Designing a minibinder against an EfeO-type cupredoxin-like domain

A leucine sits in a surface loop of the EfeO-type cupredoxin-like domain-containing protein from Nitrospirota, in a patch it shares with prolines, an isoleucine and a methionine. This protein is our target, and the binder has 92 residues. All structures and binding outcomes here are computed, and none has been checked by experiment.

Target sequence: MEAVTVEIRSRMFIPQHIQLHRNRKTVLRFRNYDTELHTVAAKELFLSPDLNVGGNGAPEFGPDGLKRVIIPPDGLIEFQFTPTRTGTFPYLCDMPGHDMKAVMTVE

Starting binder: NKKKEEVKEEFIKKISEAIERAKKEEGKISFKEFVEEGIEEFAKQFRKITNDEELIKKNVDVLRRHGEEFKPETLKNVFIAFVDVFVEKVNF

Modelled complex:
């Protein structure tokens, strides 16, 4: 199992580029150190059939399932999954005006 | 002197009742009223377990700033997530 933590500070994902490995059980954490709320919207991640979401998140569902997870100030969310497709997959905070984008790569 | 768990449970109960009222045709609550009701209940419950008015105000300000940006069911989940974090931070 590999563990990766992304910090959210000053409306940035830190780091903005993370690398994961195909067929490796993964815990991906987002820690919100900002004093405002943020979201994680990750289309490809949310299509993972084995995805488990934990921590202090507020899920939002759309017609196709999980759309995003909202993280309060000082909150932590955890995504547990096993990536099965290689590629470069973007994710973002979609709060208006935040302009926060990042990528995860799976090799 | 209520336990953090009782405050959390009571808040979840109250916000769940508020969203159900907002959904019914009888006794309709406007979306803005639901947001303000949730904020007032958050502050009320947490004053039972902390005197840290700045921490309460910080959370209330965020909820008020963003509350109307979410669909009602999502906003309920947001309120619950804020309570979850807040209870972890407060000692009494």

That leucine is the target's L37. The binder approaches it with V62 and H66 on helix 3, F70 in the following loop, and F82 on helix 4. The rest of helix 4 runs from the target's E60 and A58 across to its P72, D74 and N56. Substitutions are always in the binder, and each variant is built on and compared with the reference, the best design so far.

The F82->A/E88->R variant is predicted to bind less strongly than the starting design. On helix 4, the phenylalanine covers the target's L37, P72 and P73, whereas alanine only grazes P72. Arginine keeps the glutamate's hydrogen bond to the target's N56, so lost nonpolar contact is the likelier cause.

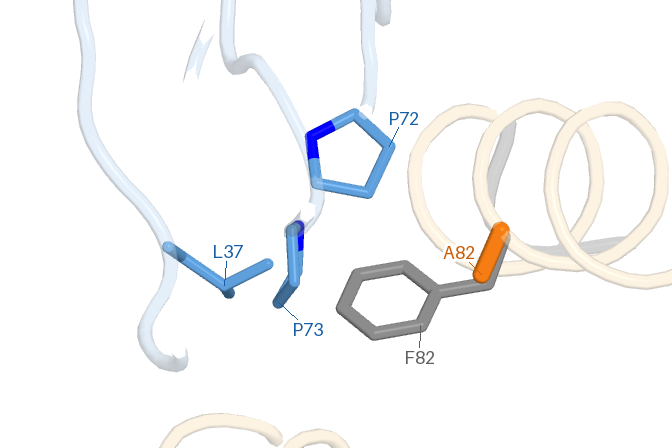
F82->A beside the target's L37, P72 and P73, with the old side chain gray, the new one orange and target residues blue. These views use one predicted model apiece and draw its polar contacts as dashes; a bond that most other predictions lack is treated as absent in the text.

With H66->L/F82->I, the expected result is essentially no change in binding. Leucine keeps the histidine's contact with the target's L37 but loses M95, and isoleucine only brushes L37 and P72. The binder's V78 now reaches L37 and its F70 reaches the target's R68, which may compensate. A tie leaves the reference in place.

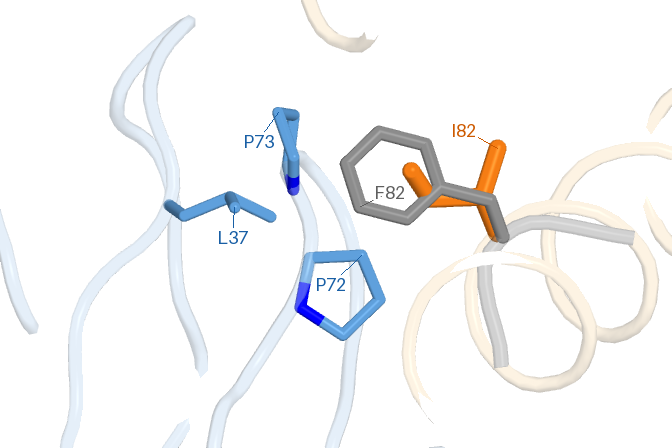
F82->I with the target's L37, P72 and P73.

The F70->S/F82->L variant should, by prediction, bind less tightly than the reference. Serine makes no lasting contact where F70 lay against the target's L37, I70 and M95, and leucine at 82 retains only the target's P72. Both rings have left L37, and either loss could matter.

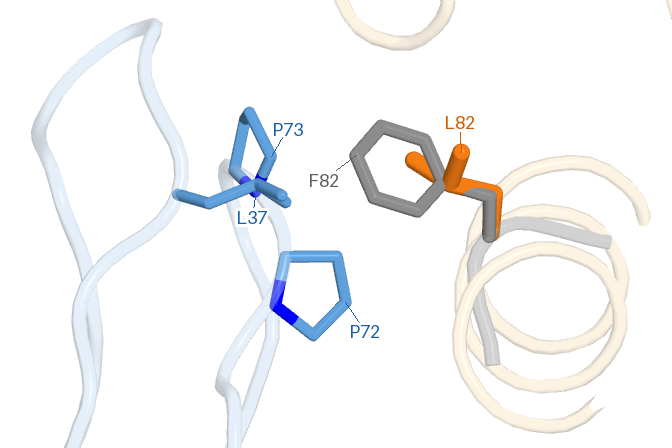
F82->L with the target's L37, P72 and P73.

The R65->K/N77->R variant is predicted to bind about as strongly as the reference. On helix 3, R65 hardly meets the target's T35, and lysine ends up near the like-charged target R11. On helix 4, arginine loses the asparagine's hydrogen bond to the target's P59 backbone but lies along A58, P59 and F61, perhaps an even trade.

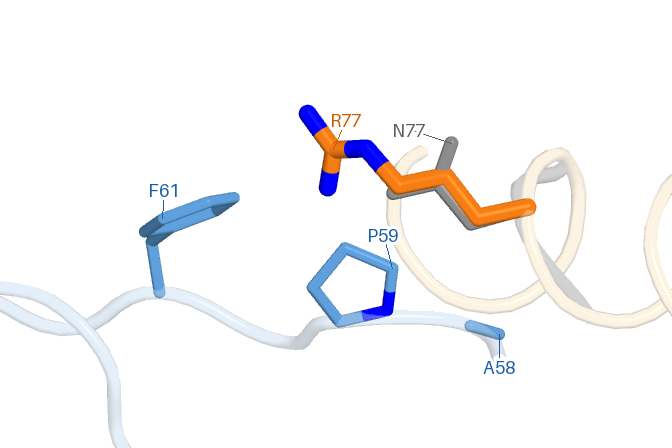
N77->R with the target's A58, P59 and F61.

Were the binder to take on V62->A/D84->T, computed binding would stay about level. Alanine keeps the target's P73 but no longer reaches L37, and threonine on helix 4 gives up the aspartate's hydrogen bond to the target's N56. A new salt bridge from the binder's R65 to the target's E36 may offset these losses.

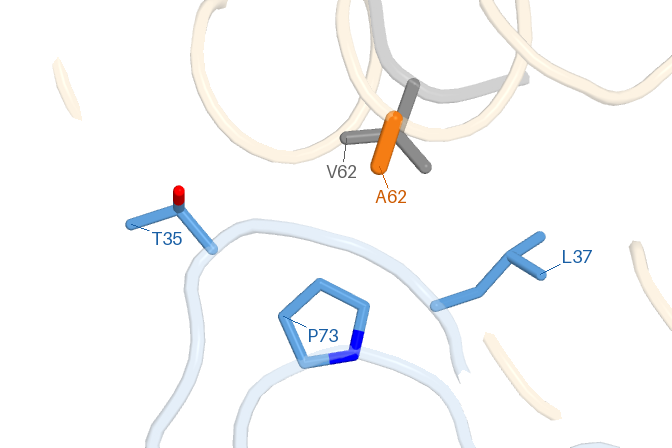
V62->A with the target's T35, L37 and P73.

The F70->L/V85->L variant is expected to bind less tightly than the reference. Leucine at 70 holds the target's I70 but lets go of L37 and M95. At 85, on helix 4, leucine adds the target's G75 to the valine's contacts with N56, P72 and D74, yet the binder's A81 loses its packing and E88 its hydrogen bond. The extra bulk may lift the helix slightly.

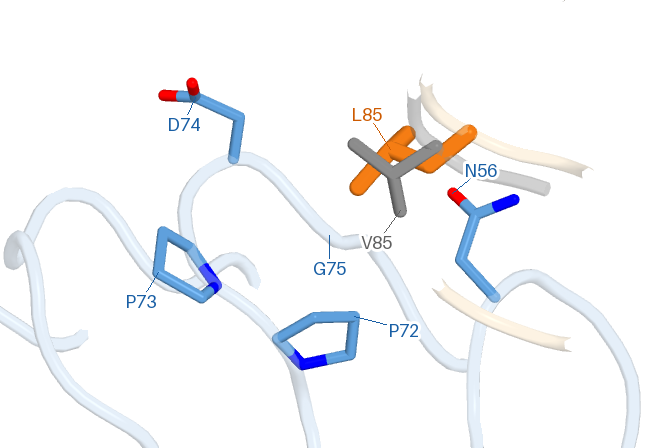
V85->L with the target's N56, P72, P73, D74 and G75.

The F70->W/V85->Y variant is predicted to bind far less strongly, and it settles in a different orientation. Tryptophan now lies on the target's A58 and P72, and tyrosine on its E60, K67 and R68, away from their original partners. The larger side chains presumably cannot both fit the original arrangement.

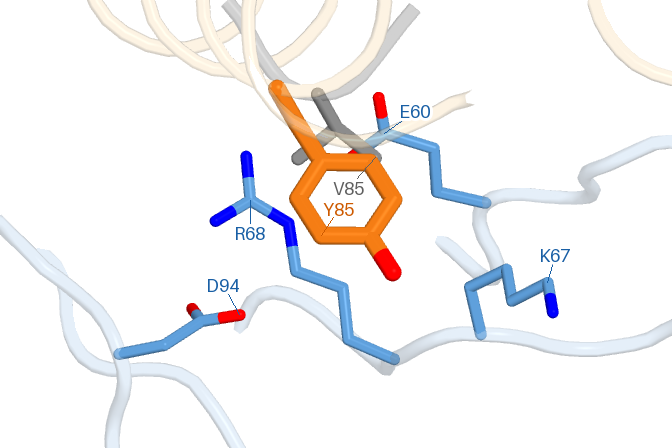
V85->Y with the target's E60, K67, R68 and D94, the old binder overlaid on the new pose.

With F70->W/A81->L, the predicted result is a large loss of binding. No reliable placement of the binder emerges, so there are no new contacts to interpret. In the reference, the small A81 on helix 4 sits against the target's A58 and P72, and crowding there or at binder position 70 is a plausible cause.

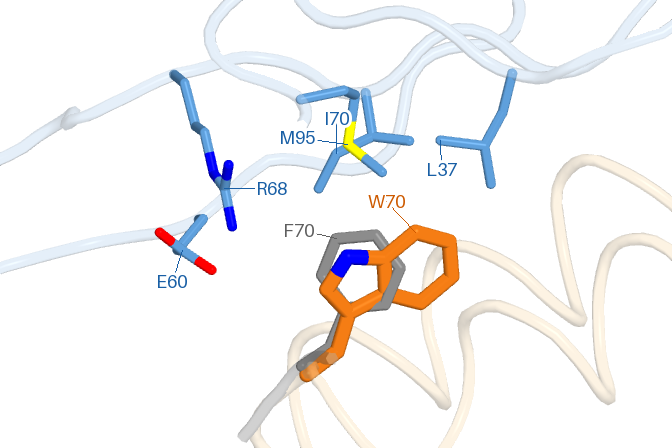
F70->W overlaid on the earlier design's pose, with the target's L37, E60, R68, I70 and M95.

The A22->Y/V35->L variant should, by prediction, bind more tightly, and it becomes the reference. These positions, on binder helices 1 and 2, make no sustained contact with the target before or after, so contacts do not explain the gain. Larger side chains might change how the binder's own helices pack, but that is conjecture.

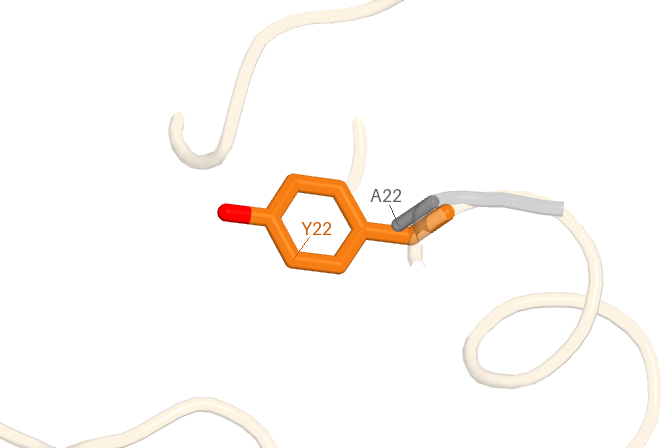
A22->Y, with no target residue near enough to draw.

The E25->N/H66->Q variant is predicted to bind more strongly than the new reference, and is carried forward in its place. Position 25, on helix 1, stays clear of the target. Glutamine at 66 keeps the histidine's packing on the target's L37 and M95 and adds a hydrogen bond to the L37 backbone. The binder's V62 also gains the target's E36, and its E69 gains M95. A flexible amide suits a backbone partner amid nonpolar side chains, making Q66 the likelier contributor, though it is not tested alone.

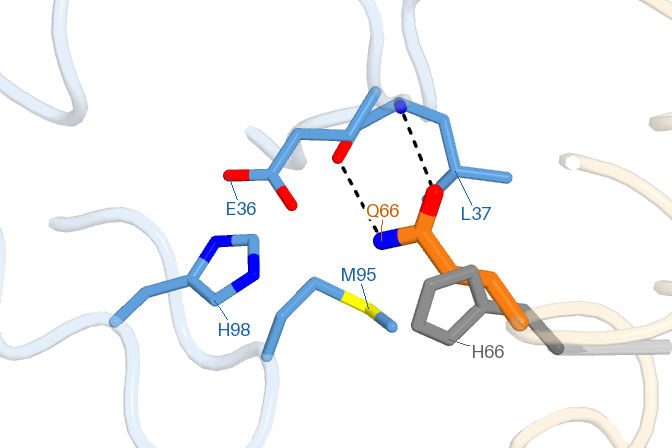
H66->Q with the target's E36, L37, M95 and H98.

Were the binder to take on Q66->D/F70->R, predicted binding would fall sharply. Aspartate preserves the backbone hydrogen bond but brings negative charge near the target's E36. F70, which in this reference also touches the target's R68, gives way to an arginine that pairs with the target's E60, sits near the positive R68 and abandons L37 and M95. The salt bridge apparently cannot pay for the lost packing and the like-charge neighbors.

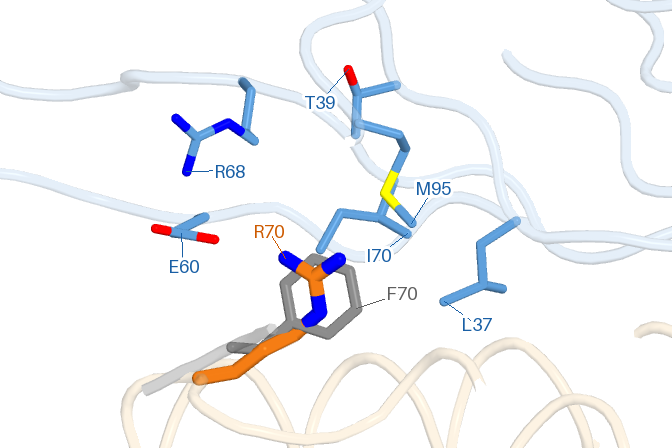
F70->R with the target's L37, T39, E60, R68, I70 and M95.

The I19->L/N91->S variant is expected to bind about as well as the reference, which stays. Neither position, one on helix 1 and one near the binder's C-terminus, engages the target in either form, consistent with the unchanged outcome.

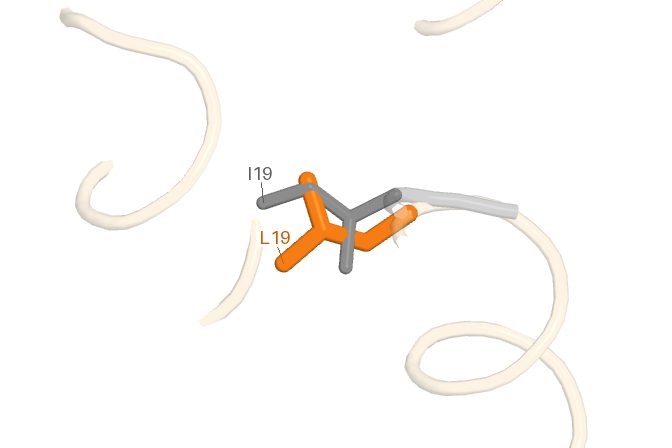
I19->L, with no target residue within drawing range.

The E69->T/A81->L variant is predicted to bind much less strongly. On helix 3, E69 rests on the target's M95 and P96, while the shorter threonine only skims M95 and R68. Leucine at 81 adds the target's N56 and G57 to A58 and P72, but the binder's N77 loses its backbone hydrogen bond. Leucine may act as a wedge here, though the change at 69 could share the blame.

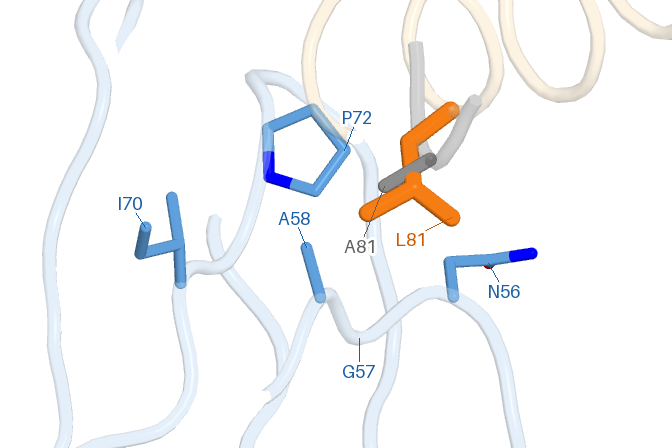
A81->L with the target's N56, G57, A58, I70 and P72.

With F70->R/D84->F, the computed result is a large loss of binding. Arginine again pairs with the target's E60 close to R68, and this time keeps none of the ring's packing. D84 is only lightly in contact in this reference, and phenylalanine likewise just grazes the target's N56. Position 70 is therefore the stronger suspect.

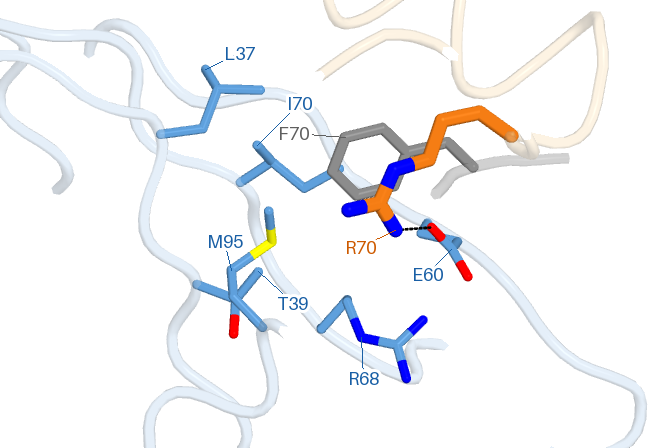
F70->R among the target's L37, T39, E60, R68, I70 and M95.

The F82->Y/D84->L variant should, by prediction, bind about as tightly as the reference, and is not kept. Tyrosine covers the target's L37, P72 and P73 just as phenylalanine does, suggesting room for a hydroxyl. Leucine at 84 remains marginal beside the target's N56, and the binder's E88 loses its hydrogen bond there without evident cost.

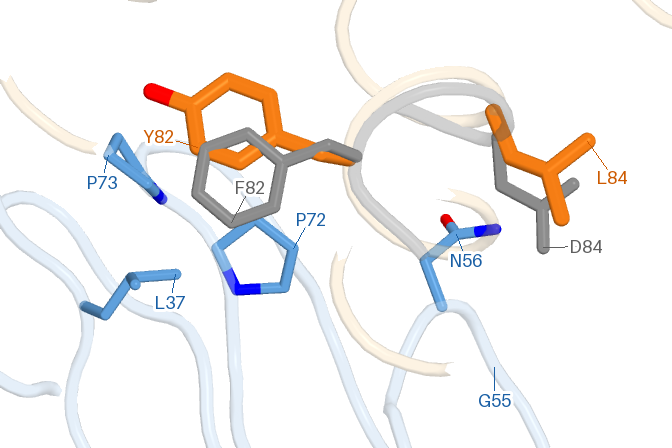
F82->Y/D84->L with the target's L37, G55, N56, P72 and P73.

The F70->Q/N77->W variant is predicted to bind far less strongly. Glutamine only brushes the target's R68 and M95, leaving L37 and I70 without the ring. Tryptophan shifts from the target's A58 and P59 to E60 and F61, forfeiting the backbone hydrogen bond, and the binder's V62 loses its packing too. The disturbance seems to spread across the interface.

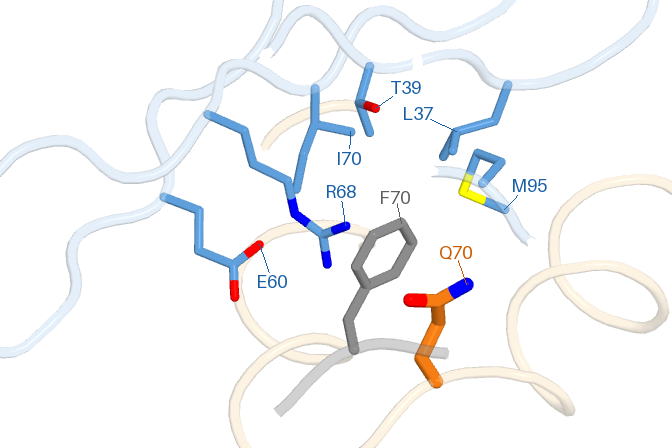
F70->Q with the target's L37, T39, E60, R68, I70 and M95.

Were the binder to take on V62->H/F82->R, a large loss of binding would be expected. Histidine keeps the target's L37 and P73 but loses E36. Arginine touches the target's P73 and hydrogen-bonds to its backbone, but leaves L37 and P72. Placing polar groups, one of them charged, on this nonpolar surface probably costs more than the hydrogen bond returns.

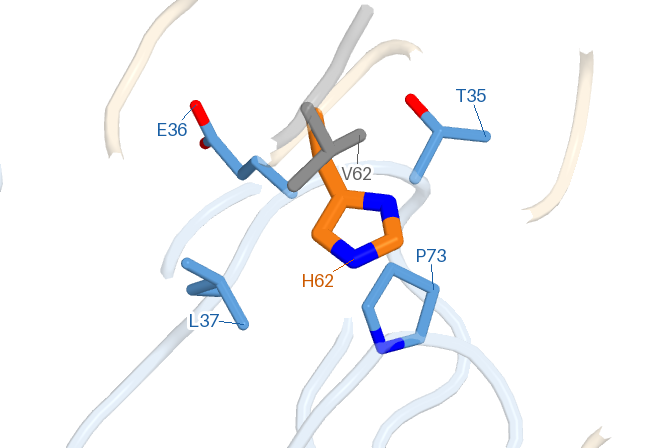
V62->H with the target's T35, E36, L37 and P73.

The best design overall carries A22->Y/E25->N/V35->L/H66->Q. Its interface is modelled with confidence, and it is predicted to bind far better than the starting design.

Final binder: NKKKEEVKEEFIKKISEAIERYKKNEGKISFKEFLEEGIEEFAKQFRKITNDEELIKKNVDVLRRQGEEFKPETLKNVFIAFVDVFVEKVNF

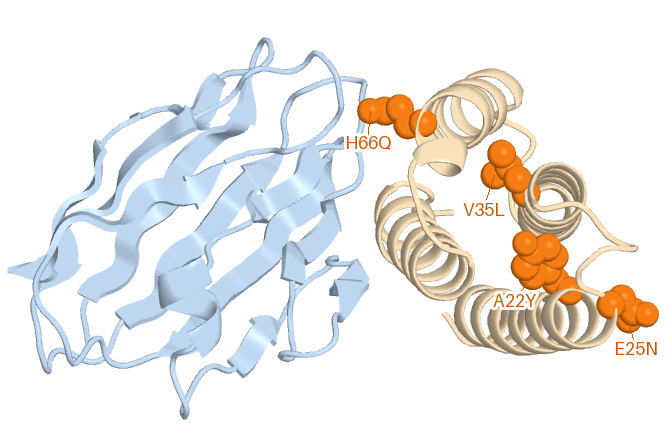
The final complex, with the target pale blue, the binder pale orange and side chains that differ from the start as orange spheres.

For this target, the predictions favor a nonpolar cover around its L37, I70, P72, P73 and M95. Phenylalanine at binder position 70 has the most consistent support, since every variant replacing it fares worse, although each also carries another substitution. At 82, phenylalanine or tyrosine preserves the full contact, and isoleucine is tolerated alongside leucine at 66. Glutamine is favored at 66, where it combines packing with a hydrogen bond to the target's L37 backbone. Along helix 4, the predictions favor keeping V78, A81 and V85 compact and nonpolar.

Around this center, the binder's V62 and E69 add packing, while its R65, T74, N77, E88 and K89 make polar contacts with the target's E36, E60, P59 backbone, N56 and D74, respectively. Binder positions 62, 65, 77 and 84 accept some variation, and the retained Y22, N25 and L35 are a reminder to look beyond the interface. The predictions argue against charged or small polar side chains in place of either interface phenylalanine, against tryptophan at 70, against added bulk at 81 or 85, and possibly against a negative charge at 66 beside the target's E36.